Side-chain variation in a nanobody designed against an actinomycete protein

The target was the IrrE N-terminal-like domain-containing protein from Actinomycetes.

Target sequence: MTRFQEAAYDAQLAAGLPVSELAASLLTRHEGPIGMGMCAEYLHAIQQSDWFTAAFTAHAEPVAVVGGPGVSQADAAQRLVRIGADDRWDAQTCEHACLHELAHIVTPDRVVGNELREPAQGPSSSRGHHHAWRANFIFIVQMTLGRQASHRLRHEFARWGLPTR

Starting nanobody, numbered sequentially along the chain: QVQLQESGGGLVQPGGSLRLSCAASGFDVTIIVMSWVRQAPGEGREWVSSIVVKGGNTYYDDSVKGRFTIARDNVKNTLYLLMDSLKSDDTAVYYCTTQVKRRRSKKVYEVWGQGTQVTVSS

Here is the predicted structure of the unmutated complex.
């Protein structure tokens, strides 16, 4: 419920993002939702890419991936991603959740000075869908899903009142 | 290489308790996450619980919260699942899984045990 009431999630859904070849090959179902190990393998493959290490050098260490019953989440301080069961029933949705949370890993929700902080409870704006997060998410989408996908995402952010820089 | 060996499954009546164990052995790896996943007859694999090794944070599926407890013994390198208030819906093969990184590799991979059967039946 809260996910669909947040402008950043609405924009992401409206962008109609595709699935990458990597995700189609790695994020497969075996009698149930896609496993957390596959999500970890996918995310680590992204973290090992030359473009990722160049742009996000401090975030090359593997993220831990756990499951959850609800909305996918990130904890940048713990370098942890939760991919909820609702997001693991097909490769496309699962990939988008993984990239969304990876953007949180590289863009802390609340920064005090130079220290990362646990994402706070509250409305979507306090959950770190701010300018820096949107820029990093668009960049990650461009490098994983292509330039057309990133242009649609940027357009949808603007349409939902979330401009980018 | 990491090897996982589960034990502790069995037949139990509804409302009963079991403790599952998963002995982990291996070297030259960093274990990132240890998890329990279950598979009921005719169903897909369902994530149950995880513990993140660094920091010890635990996570549970809603269906088991308050009834199951995941714990890790760092000295014995053993993962546990303490299951209380068992229901017939908990009948499944329970697998221990880990997310691991080899010290010199850039790849994370997942290791699975062979599973242990839990049957909740009157």
């Amino acid at each position: 419920m809260t996910r669909f009431q947040e402008a950043a999630y609405d924009a992401q859904l409206a962008a109609g993002l595709p699935v990458s070849e990597l995700a189609a090959s790695l994020l497969t179902r075996h009698e149930g939702p896609i496993g957390m190990g596959m999500c970890a393998e996918y995310l680590h493959a992204i973290q090992q890419s030359d473009w990722f290490t160049a742009a996000f050098t401090a975030h090359a260490e593997p993220v831990a991936v756990v499951g959850g019953p609800g909305v996918s989440q990130a904890d940048a301080a713990q370098r942890l991603v939760r991919i909820g069961a609702d997001d693991r029933w097909d490769a496309q949705t699962c990939e988008h959740a993984c990239l969304h949370e990876l953007a949180h890993i590289v863009t802390p929700d609340r920064v005090v000075g130079n220290e990362l902080r646990e994402p706070a409870q509250g409305p979507s704006s306090s959950r770190g869908h701010h300018h820096a997060w949107r820029a990093n998410f668009i960049f990650i989408v461009q490098m994983t899903l292509g330039r057309q996908a990133s242009h649609r995402l940027r357009h949808e952010f603007a349409r939902w009142g979330l401009p980018t820089r | 290489q990491v090897q996982l060996q589960e034990s502790g499954g069995g037949l139990v009546q509804p409302g009963g308790s079991l403790r599952l164990s998963c002995a982990a052995s291996g070297f030259d790896v960093t274990i990132i996450v240890m998890s329990w996943v279950r598979q009921a007859p005719g169903e897909g694999r369902e994530w149950v619980s995880s513990i993140v090794v660094k920091g010890g944070n635990t996570y549970y599926d809603d269906s088991v919260k308050g009834r199951f407890t995941i714990a890790r013994d760092n000295v014995k390198n053993t993962l546990y699942l303490l299951m209380d208030s068992l229901k017939s819906d908990d009948t499944a093969v329970y697998y221990c899984t880990t997310q691991v990184k080899r010290r010199r590799s850039k790849k994370v991979y997942e290791v699975w045990g062979q599973g242990t059967q839990v049957t909740v039946s009157s």

Nothing was measured in a laboratory, and every structure and effect described here was a computational prediction.

(1) With the swap Asn57Arg in the binder's CDR2, binding was expected to decrease relative to the starting design. Asn57 had only grazed target Gln78, and the arginine mutant could not be placed on the target with confidence. A long, charged side chain may have suited this spot less well than a small amide, although so faint an original contact explained little. The starting sequence remained the working design.

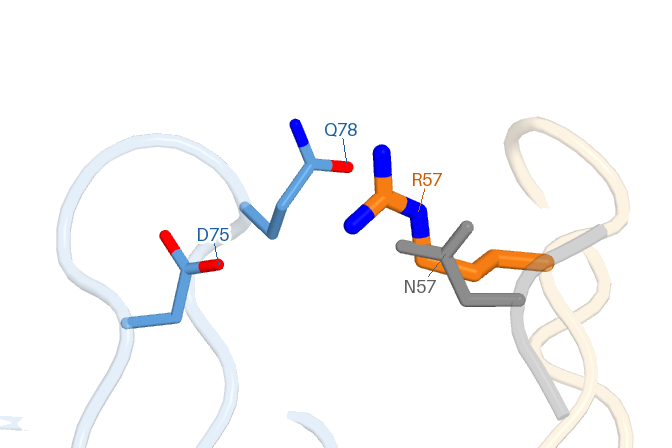
Asn57Arg near target Asp75 and Gln78, with the old side chain in gray, the new one in orange and target residues in blue. Here and below, any dashes link polar atoms that lie close in one sampled model; the text follows the consensus of the predictions, so the two can differ.

(2) With Ser50Gly + Glu110Thr in place, the binder was predicted to underperform the working design. Ser50 in CDR2 had rested against target Val66, while Glu110 in CDR3 had lain against target Gly37 and hydrogen-bonded to its backbone. No reliable binding geometry emerged. Glycine has no side chain to pack, and threonine may have been too short for the hydrogen bond, so either swap could have been responsible. Neither was kept.

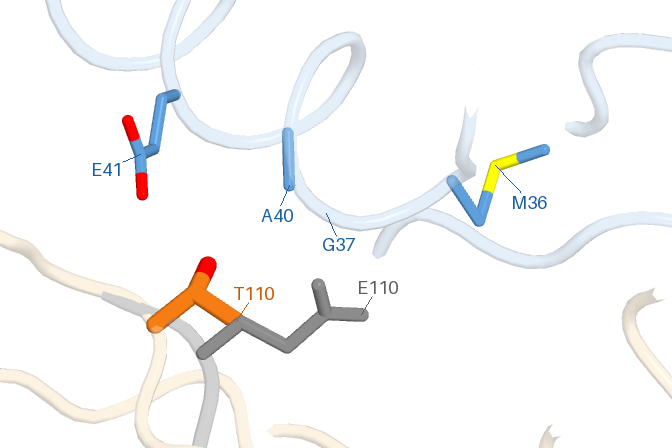
Glu110Thr with target Met36, Gly37, Ala40 and Glu41.

(3) Modelling Val33Ile + Val52Phe suggested much poorer binding to the target. Val33 in CDR1 had packed against target Ala64, and Val52 in CDR2 had lightly touched target Ala64, Val66 and Leu80. The mutant's placement was uncertain. Both swaps preserved hydrophobic character while adding volume, which hinted at limited room over this patch, and the pair was discarded.

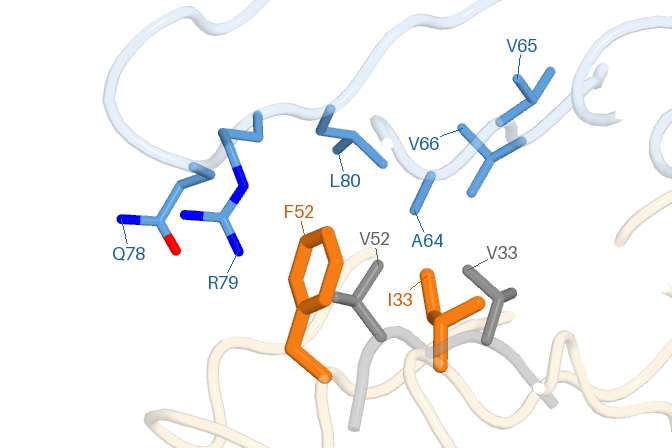
Val33Ile + Val52Phe with target residues including Ala64, Val66 and Leu80.

(4) Relative to the working design, Gly55Asn seemed in the prediction to favor complex formation strongly. Gly55 in CDR2 had made no consistent contact, whereas the asparagine brushed target Gln78. Elsewhere, the binder's framework residue Trp47 lost its contact with target Gly68. These small changes did not account for so large a gain, though replacing a flexible glycine may have steadied the loop. This mutant became the working design.

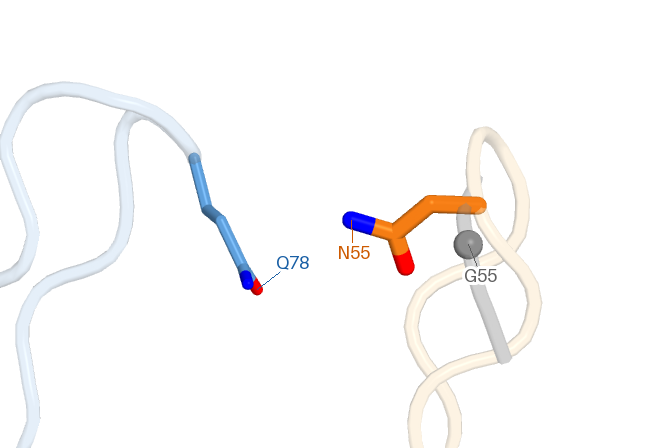
Gly55Asn beside target Gln78.

(5) Once Val52Trp was introduced, binding was expected to fall far below that of the working design. Val52 by then sat against target Ala64, and the tryptophan mutant gave no dependable model of the complex. Together with the earlier mutant containing phenylalanine here, this suggested that a large aromatic ring did not fit between CDR2 and the target strand. Valine was retained.

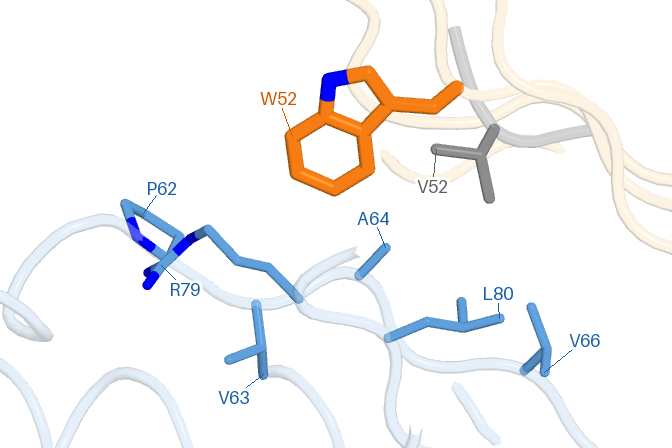
Val52Trp with target residues including Ala64, Val66, Arg79 and Leu80.

(6) Carrying Gln99Trp + Tyr109Arg, the binder was predicted to underperform the working design by a wide margin. In CDR3, Gln99 had contacted target Ala40 and hydrogen-bonded to the backbone of target Val65, while Tyr109 had scarcely reached target Glu41. The mutant could not be positioned reliably. Replacing a hydrogen-bonded amide with a bulky indole seemed the likelier cause, but the two swaps were not separated, and both were dropped.

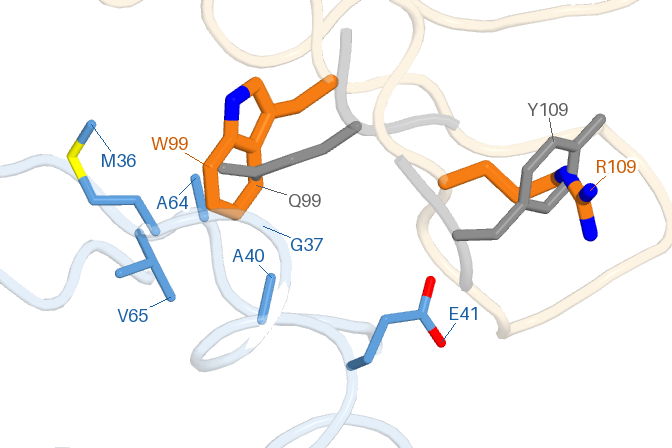
Gln99Trp + Tyr109Arg with target residues including Ala40, Glu41 and Val65.

(7) The prediction for Lys54Trp + Lys107Arg suggested better binding to the target. Lys54 in CDR2 had held a positive charge close to target Arg79, whereas tryptophan packed against both that arginine and target Ala64. Position 107 in CDR3 only skimmed target His44, before and after. Exchanging repulsion for aromatic packing was a plausible explanation, although neither swap was tested alone. Both were carried into the working design.

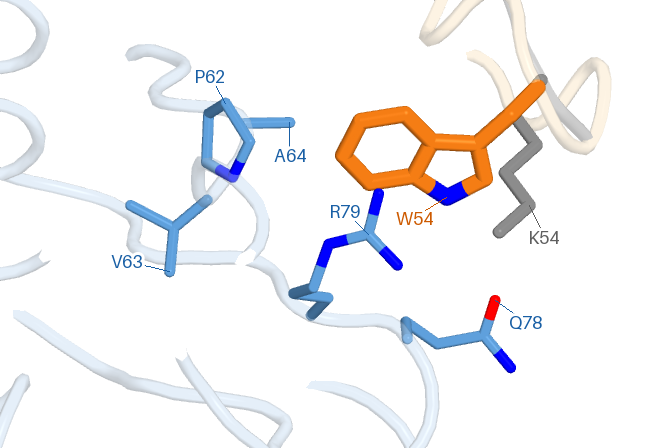
Lys54Trp with target Pro62, Val63, Ala64, Gln78 and Arg79.

(8) Compared with the working design, Val108Ile seemed to leave predicted complex formation essentially unaffected. Val108 in CDR3 had contacted target Ala40, His44 and Pro62, with a backbone hydrogen bond to His44. Isoleucine kept only the packing with His44 and Pro62. Binder Gln99 also lost its packing with target Val65, as did binder Lys106 with target Gln48. These losses did not explain the level outcome, and valine stayed.

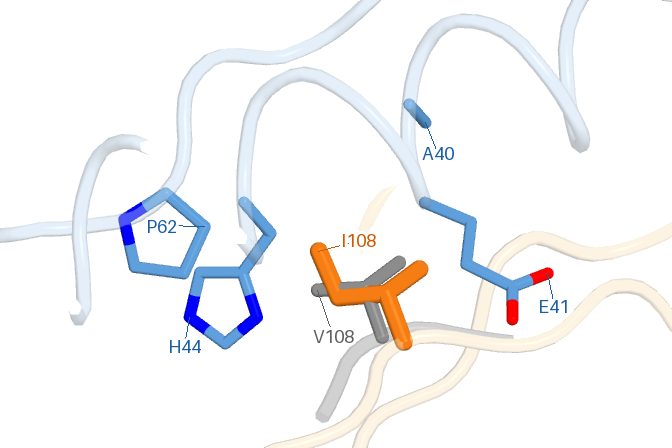
Val108Ile with target Ala40, Glu41, His44 and Pro62.

(9) For the Gln99Tyr mutant, binding was expected to decrease sharply relative to the working design. Gln99 had bridged target Ala40 in a helix and Val65 in a strand, hydrogen-bonding to the latter's backbone. With tyrosine, no trustworthy arrangement was found. This single swap showed that position 99 mattered in its own right, probably because a rigid ring could not reproduce the fit of the slender amide. Glutamine was kept.

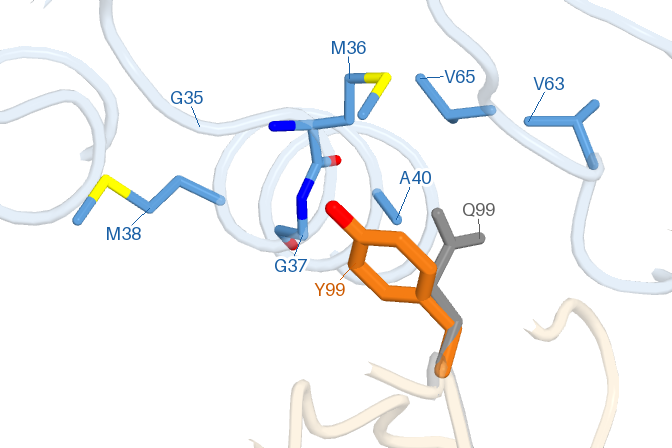
Gln99Tyr superimposed on the earlier design's pose, with target residues including Met36, Ala40 and Val65.

(10) With Ser50Ile + Lys101Gly in place, the modelled binder fell far short of the working design. Ser50 had touched target Val66, and Lys101 in CDR3 had lain against target His44. The mutant's binding mode was unresolved. A branched isoleucine may have crowded the strand, or glycine may have loosened CDR3 while removing a contact. Neither swap went forward.

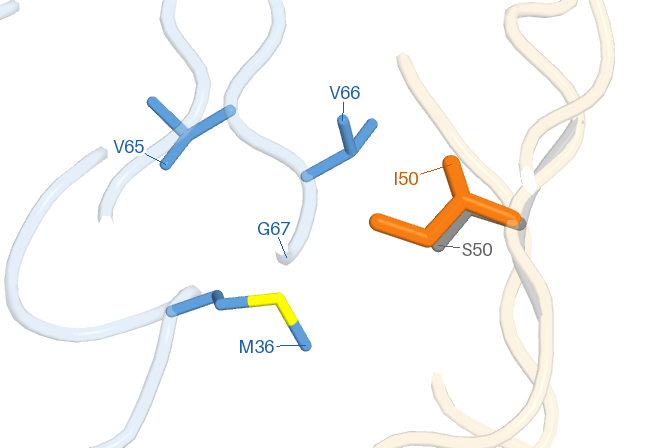
Ser50Ile overlaid on the earlier design's pose, with target Met36, Val65, Val66 and Gly67.

(11) Modelling Trp54Glu + Arg107Asn pointed to poorer binding than that of the working design. Glu54 formed a salt bridge with target Arg79 in place of the tryptophan's packing against target Ala64 and Arg79. Asn107 gave up the faint contact with target His44, and binder Trp47 no longer rested on target Met36. Charge complementarity may have been worth less here than a broad packing surface, though the swap at 107 could have contributed. The working design was unchanged.

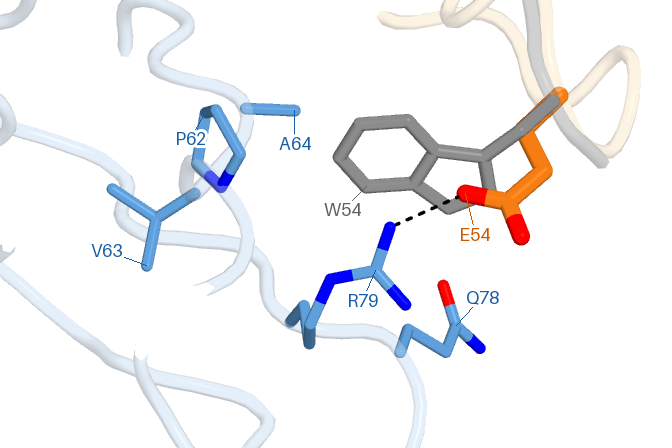
Trp54Glu with target residues including Ala64, Gln78 and Arg79.

(12) Relative to the working design, Val33Leu + Val108Pro was predicted to disfavor complex formation strongly. Val33 had covered target Ala64, and Val108 had met target Ala40, His44 and Pro62. No convincing complex was obtained. Proline restricts the main chain and lacks an amide hydrogen, which may have disturbed the backbone hydrogen bond to target His44, while leucine may have been too large at 33. The pair was set aside.

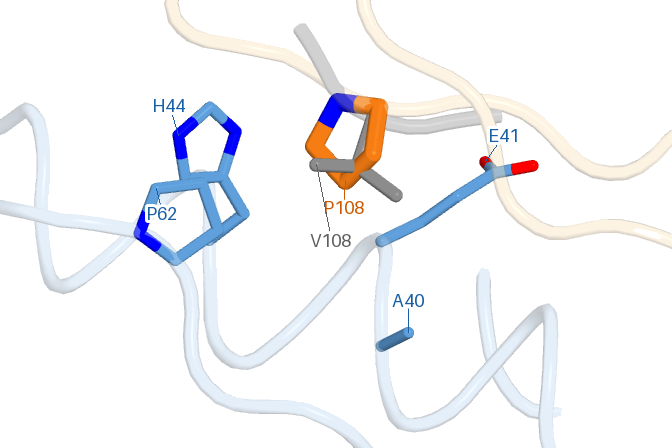
Val108Pro superimposed on the earlier design's pose, with target Ala40, Glu41, His44 and Pro62.

(13) Once Tyr59Val was introduced in CDR2, binding was expected to drop far below that of the working design. Tyrosine had spanned target Val66 and Leu80, but valine reached only Val66. Binder Arg45 lost its main-chain hydrogen bond with target Glu31, and binder Ser50 and Trp54 left target Val66 and Ala64, respectively. In return, binder Trp47 gained target Val66 and Gly68, and Trp54 hydrogen-bonded to the backbone of target Gln78. Such widespread changes suggested that the tyrosine helped to seat the whole binder, and it was retained.

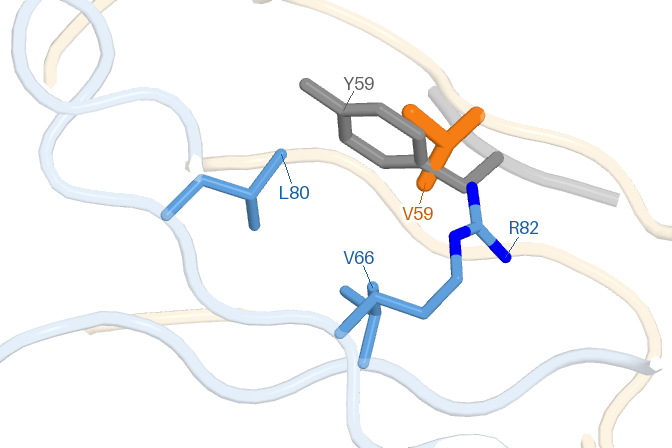
Tyr59Val with target Val66, Leu80 and Arg82.

(14) With Lys101Gln in place, the binder was predicted to outperform the working design. Lysine had leaned on target His44 in the helix, whereas glutamine lay against target Pro62 in a loop. A shorter, neutral side chain may have been easier to accommodate at the interface. The contact alone was an incomplete explanation, since Lys101 had also touched Pro62 in the starting design. The swap joined the working design.

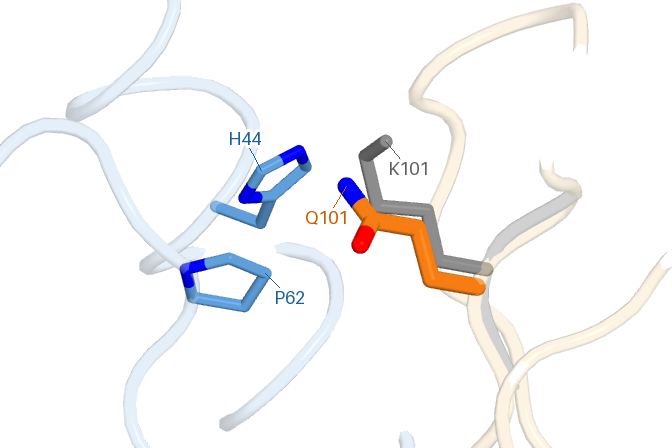
Lys101Gln with target His44 and Pro62.

(15) The computed result for Ser50Ala suggested poorer binding to the target. Serine and alanine both packed against target Val66, so the contacts did not explain the decline. The mutants containing glycine or isoleucine here had also fared worse, albeit with second swaps, which was consistent with a role for the small hydroxyl group, perhaps in supporting the binder's local structure. Serine stayed.

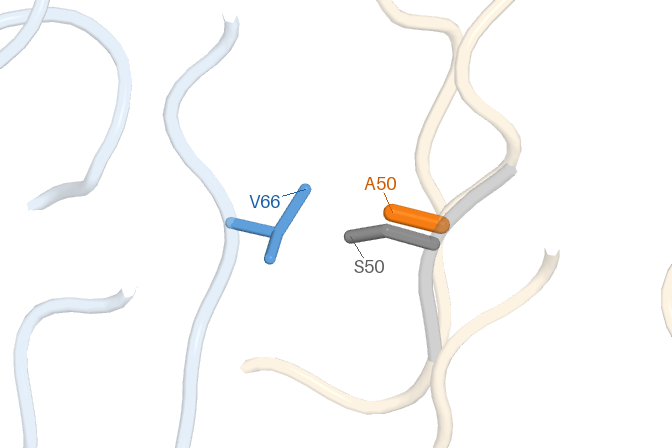
Ser50Ala beside target Val66.

(16) Against the working design, Tyr59Arg seemed in the prediction to disfavor complex formation greatly. At this stage Tyr59 lay across target Val66, Leu80 and Arg82 and hydrogen-bonded to target Gln78. The arginine mutant had no well-defined placement. It probably covered the two aliphatic residues less well and would have brought a positive charge toward target Arg82. The swap was rejected.

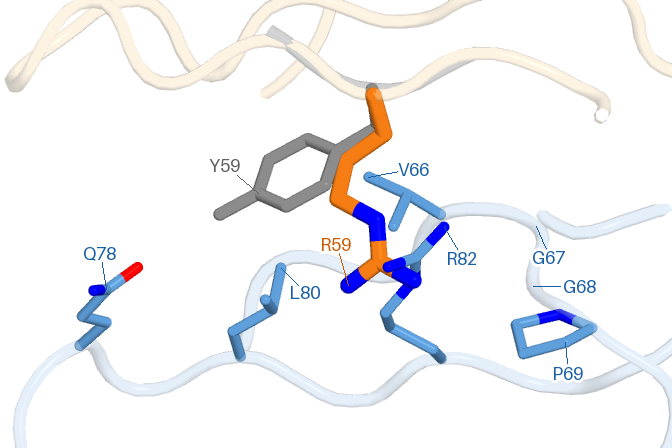
Tyr59Arg overlaid on the earlier design's pose, with target residues including Val66, Gln78, Leu80 and Arg82.

(17) For Tyr59Glu + Val108Ser, binding was expected to decrease steeply relative to the working design. The swaps removed the ring lying on target Val66, Leu80 and Arg82 and the valine nestled among target Ala40, His44 and Pro62. The complex could not be modelled with confidence. Any attraction between glutamate and Arg82 apparently failed to offset making two hydrophobic contacts polar, although the share of each swap was unknown. Neither was adopted.

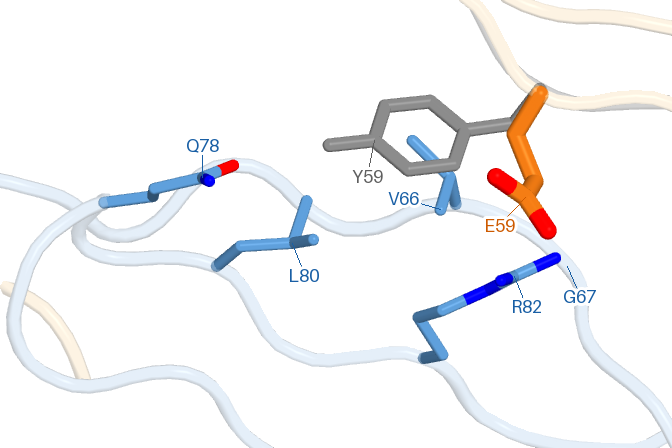
Tyr59Glu superimposed on the earlier design's pose, with target Val66, Gly67, Gln78, Leu80 and Arg82.

(18) Carrying Arg107Ser + Tyr109Thr, the binder roughly matched the working design in predicted binding. Arg107 had grazed target Glu41 and His44, and serine similarly grazed target His44 and Gln48. Position 109 stayed in marginal contact with target Glu41. That two large side chains could shrink with so little effect suggested that both were peripheral. The working design was left as it stood.

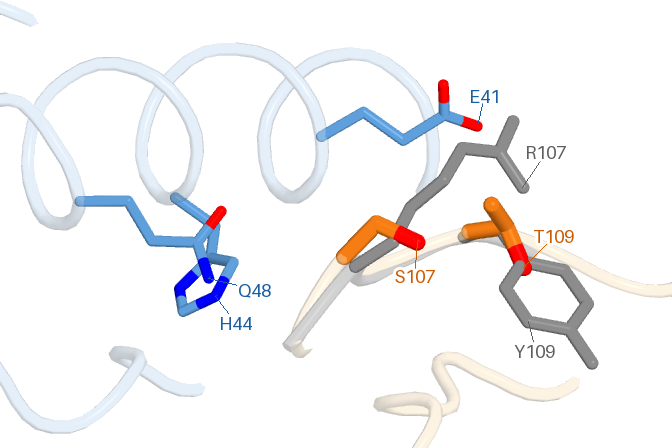
Arg107Ser + Tyr109Thr with target Glu41, His44 and Gln48.

The best design overall was mutant 14, which differed from the start by Lys54Trp + Gly55Asn + Lys101Gln + Lys107Arg. It was predicted to bind far better than the starting nanobody, and its interface was modelled with confidence.

Final sequence: QVQLQESGGGLVQPGGSLRLSCAASGFDVTIIVMSWVRQAPGEGREWVSSIVVWNGNTYYDDSVKGRFTIARDNVKNTLYLLMDSLKSDDTAVYYCTTQVQRRRSKRVYEVWGQGTQVTVSS

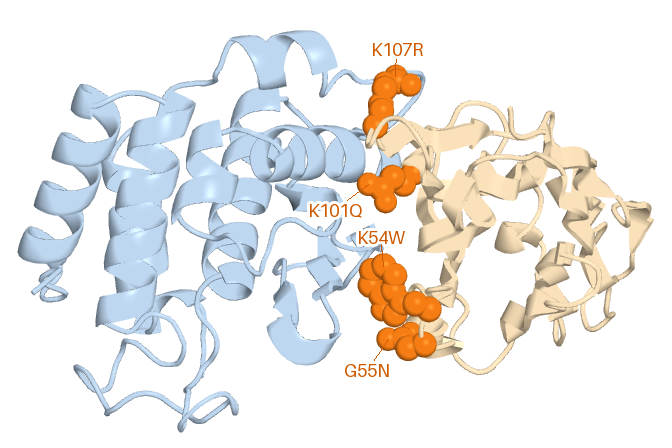
The whole final complex, with the target in pale blue, the binder in pale orange and the side chains that differ from the start as orange spheres.

The predictions favored a binder that covered the target's strand residues Ala64, Val66, Arg79, Leu80 and Arg82 with aromatic side chains at 54 and 59 and compact ones at 33, 50 and 52. Tryptophan at 54, tyrosine at 59, serine at 50 and valines at 33 and 52 made the preferred set, with asparagines at 55 and 57 near target Gln78. In CDR3, the predictions favored glutamine at 99 to reach the backbone of target Val65, glutamine at 101 against target Pro62, and valine or isoleucine at 108 beside target His44. Binder positions 107 and 109 appeared more permissive.

Several other contacts completed the final interface but were not probed individually. Binder Ile32 met target Pro62 and Ala64, framework Gln39 and Arg45 hydrogen-bonded to target Glu31, and framework Trp47 covered target Met36 and Gly67. Binder Lys106 and Glu110 formed hydrogen bonds with target His44 and Gly37, respectively.

The predictions argued against aromatic bulk at binder positions 52 and 99, a small or charged replacement for Tyr59, arginine at 57 and loss of the hydroxyl at 50. On the weaker evidence of paired swaps, they also disfavored a charge of either sign at 54 and proline or serine at 108.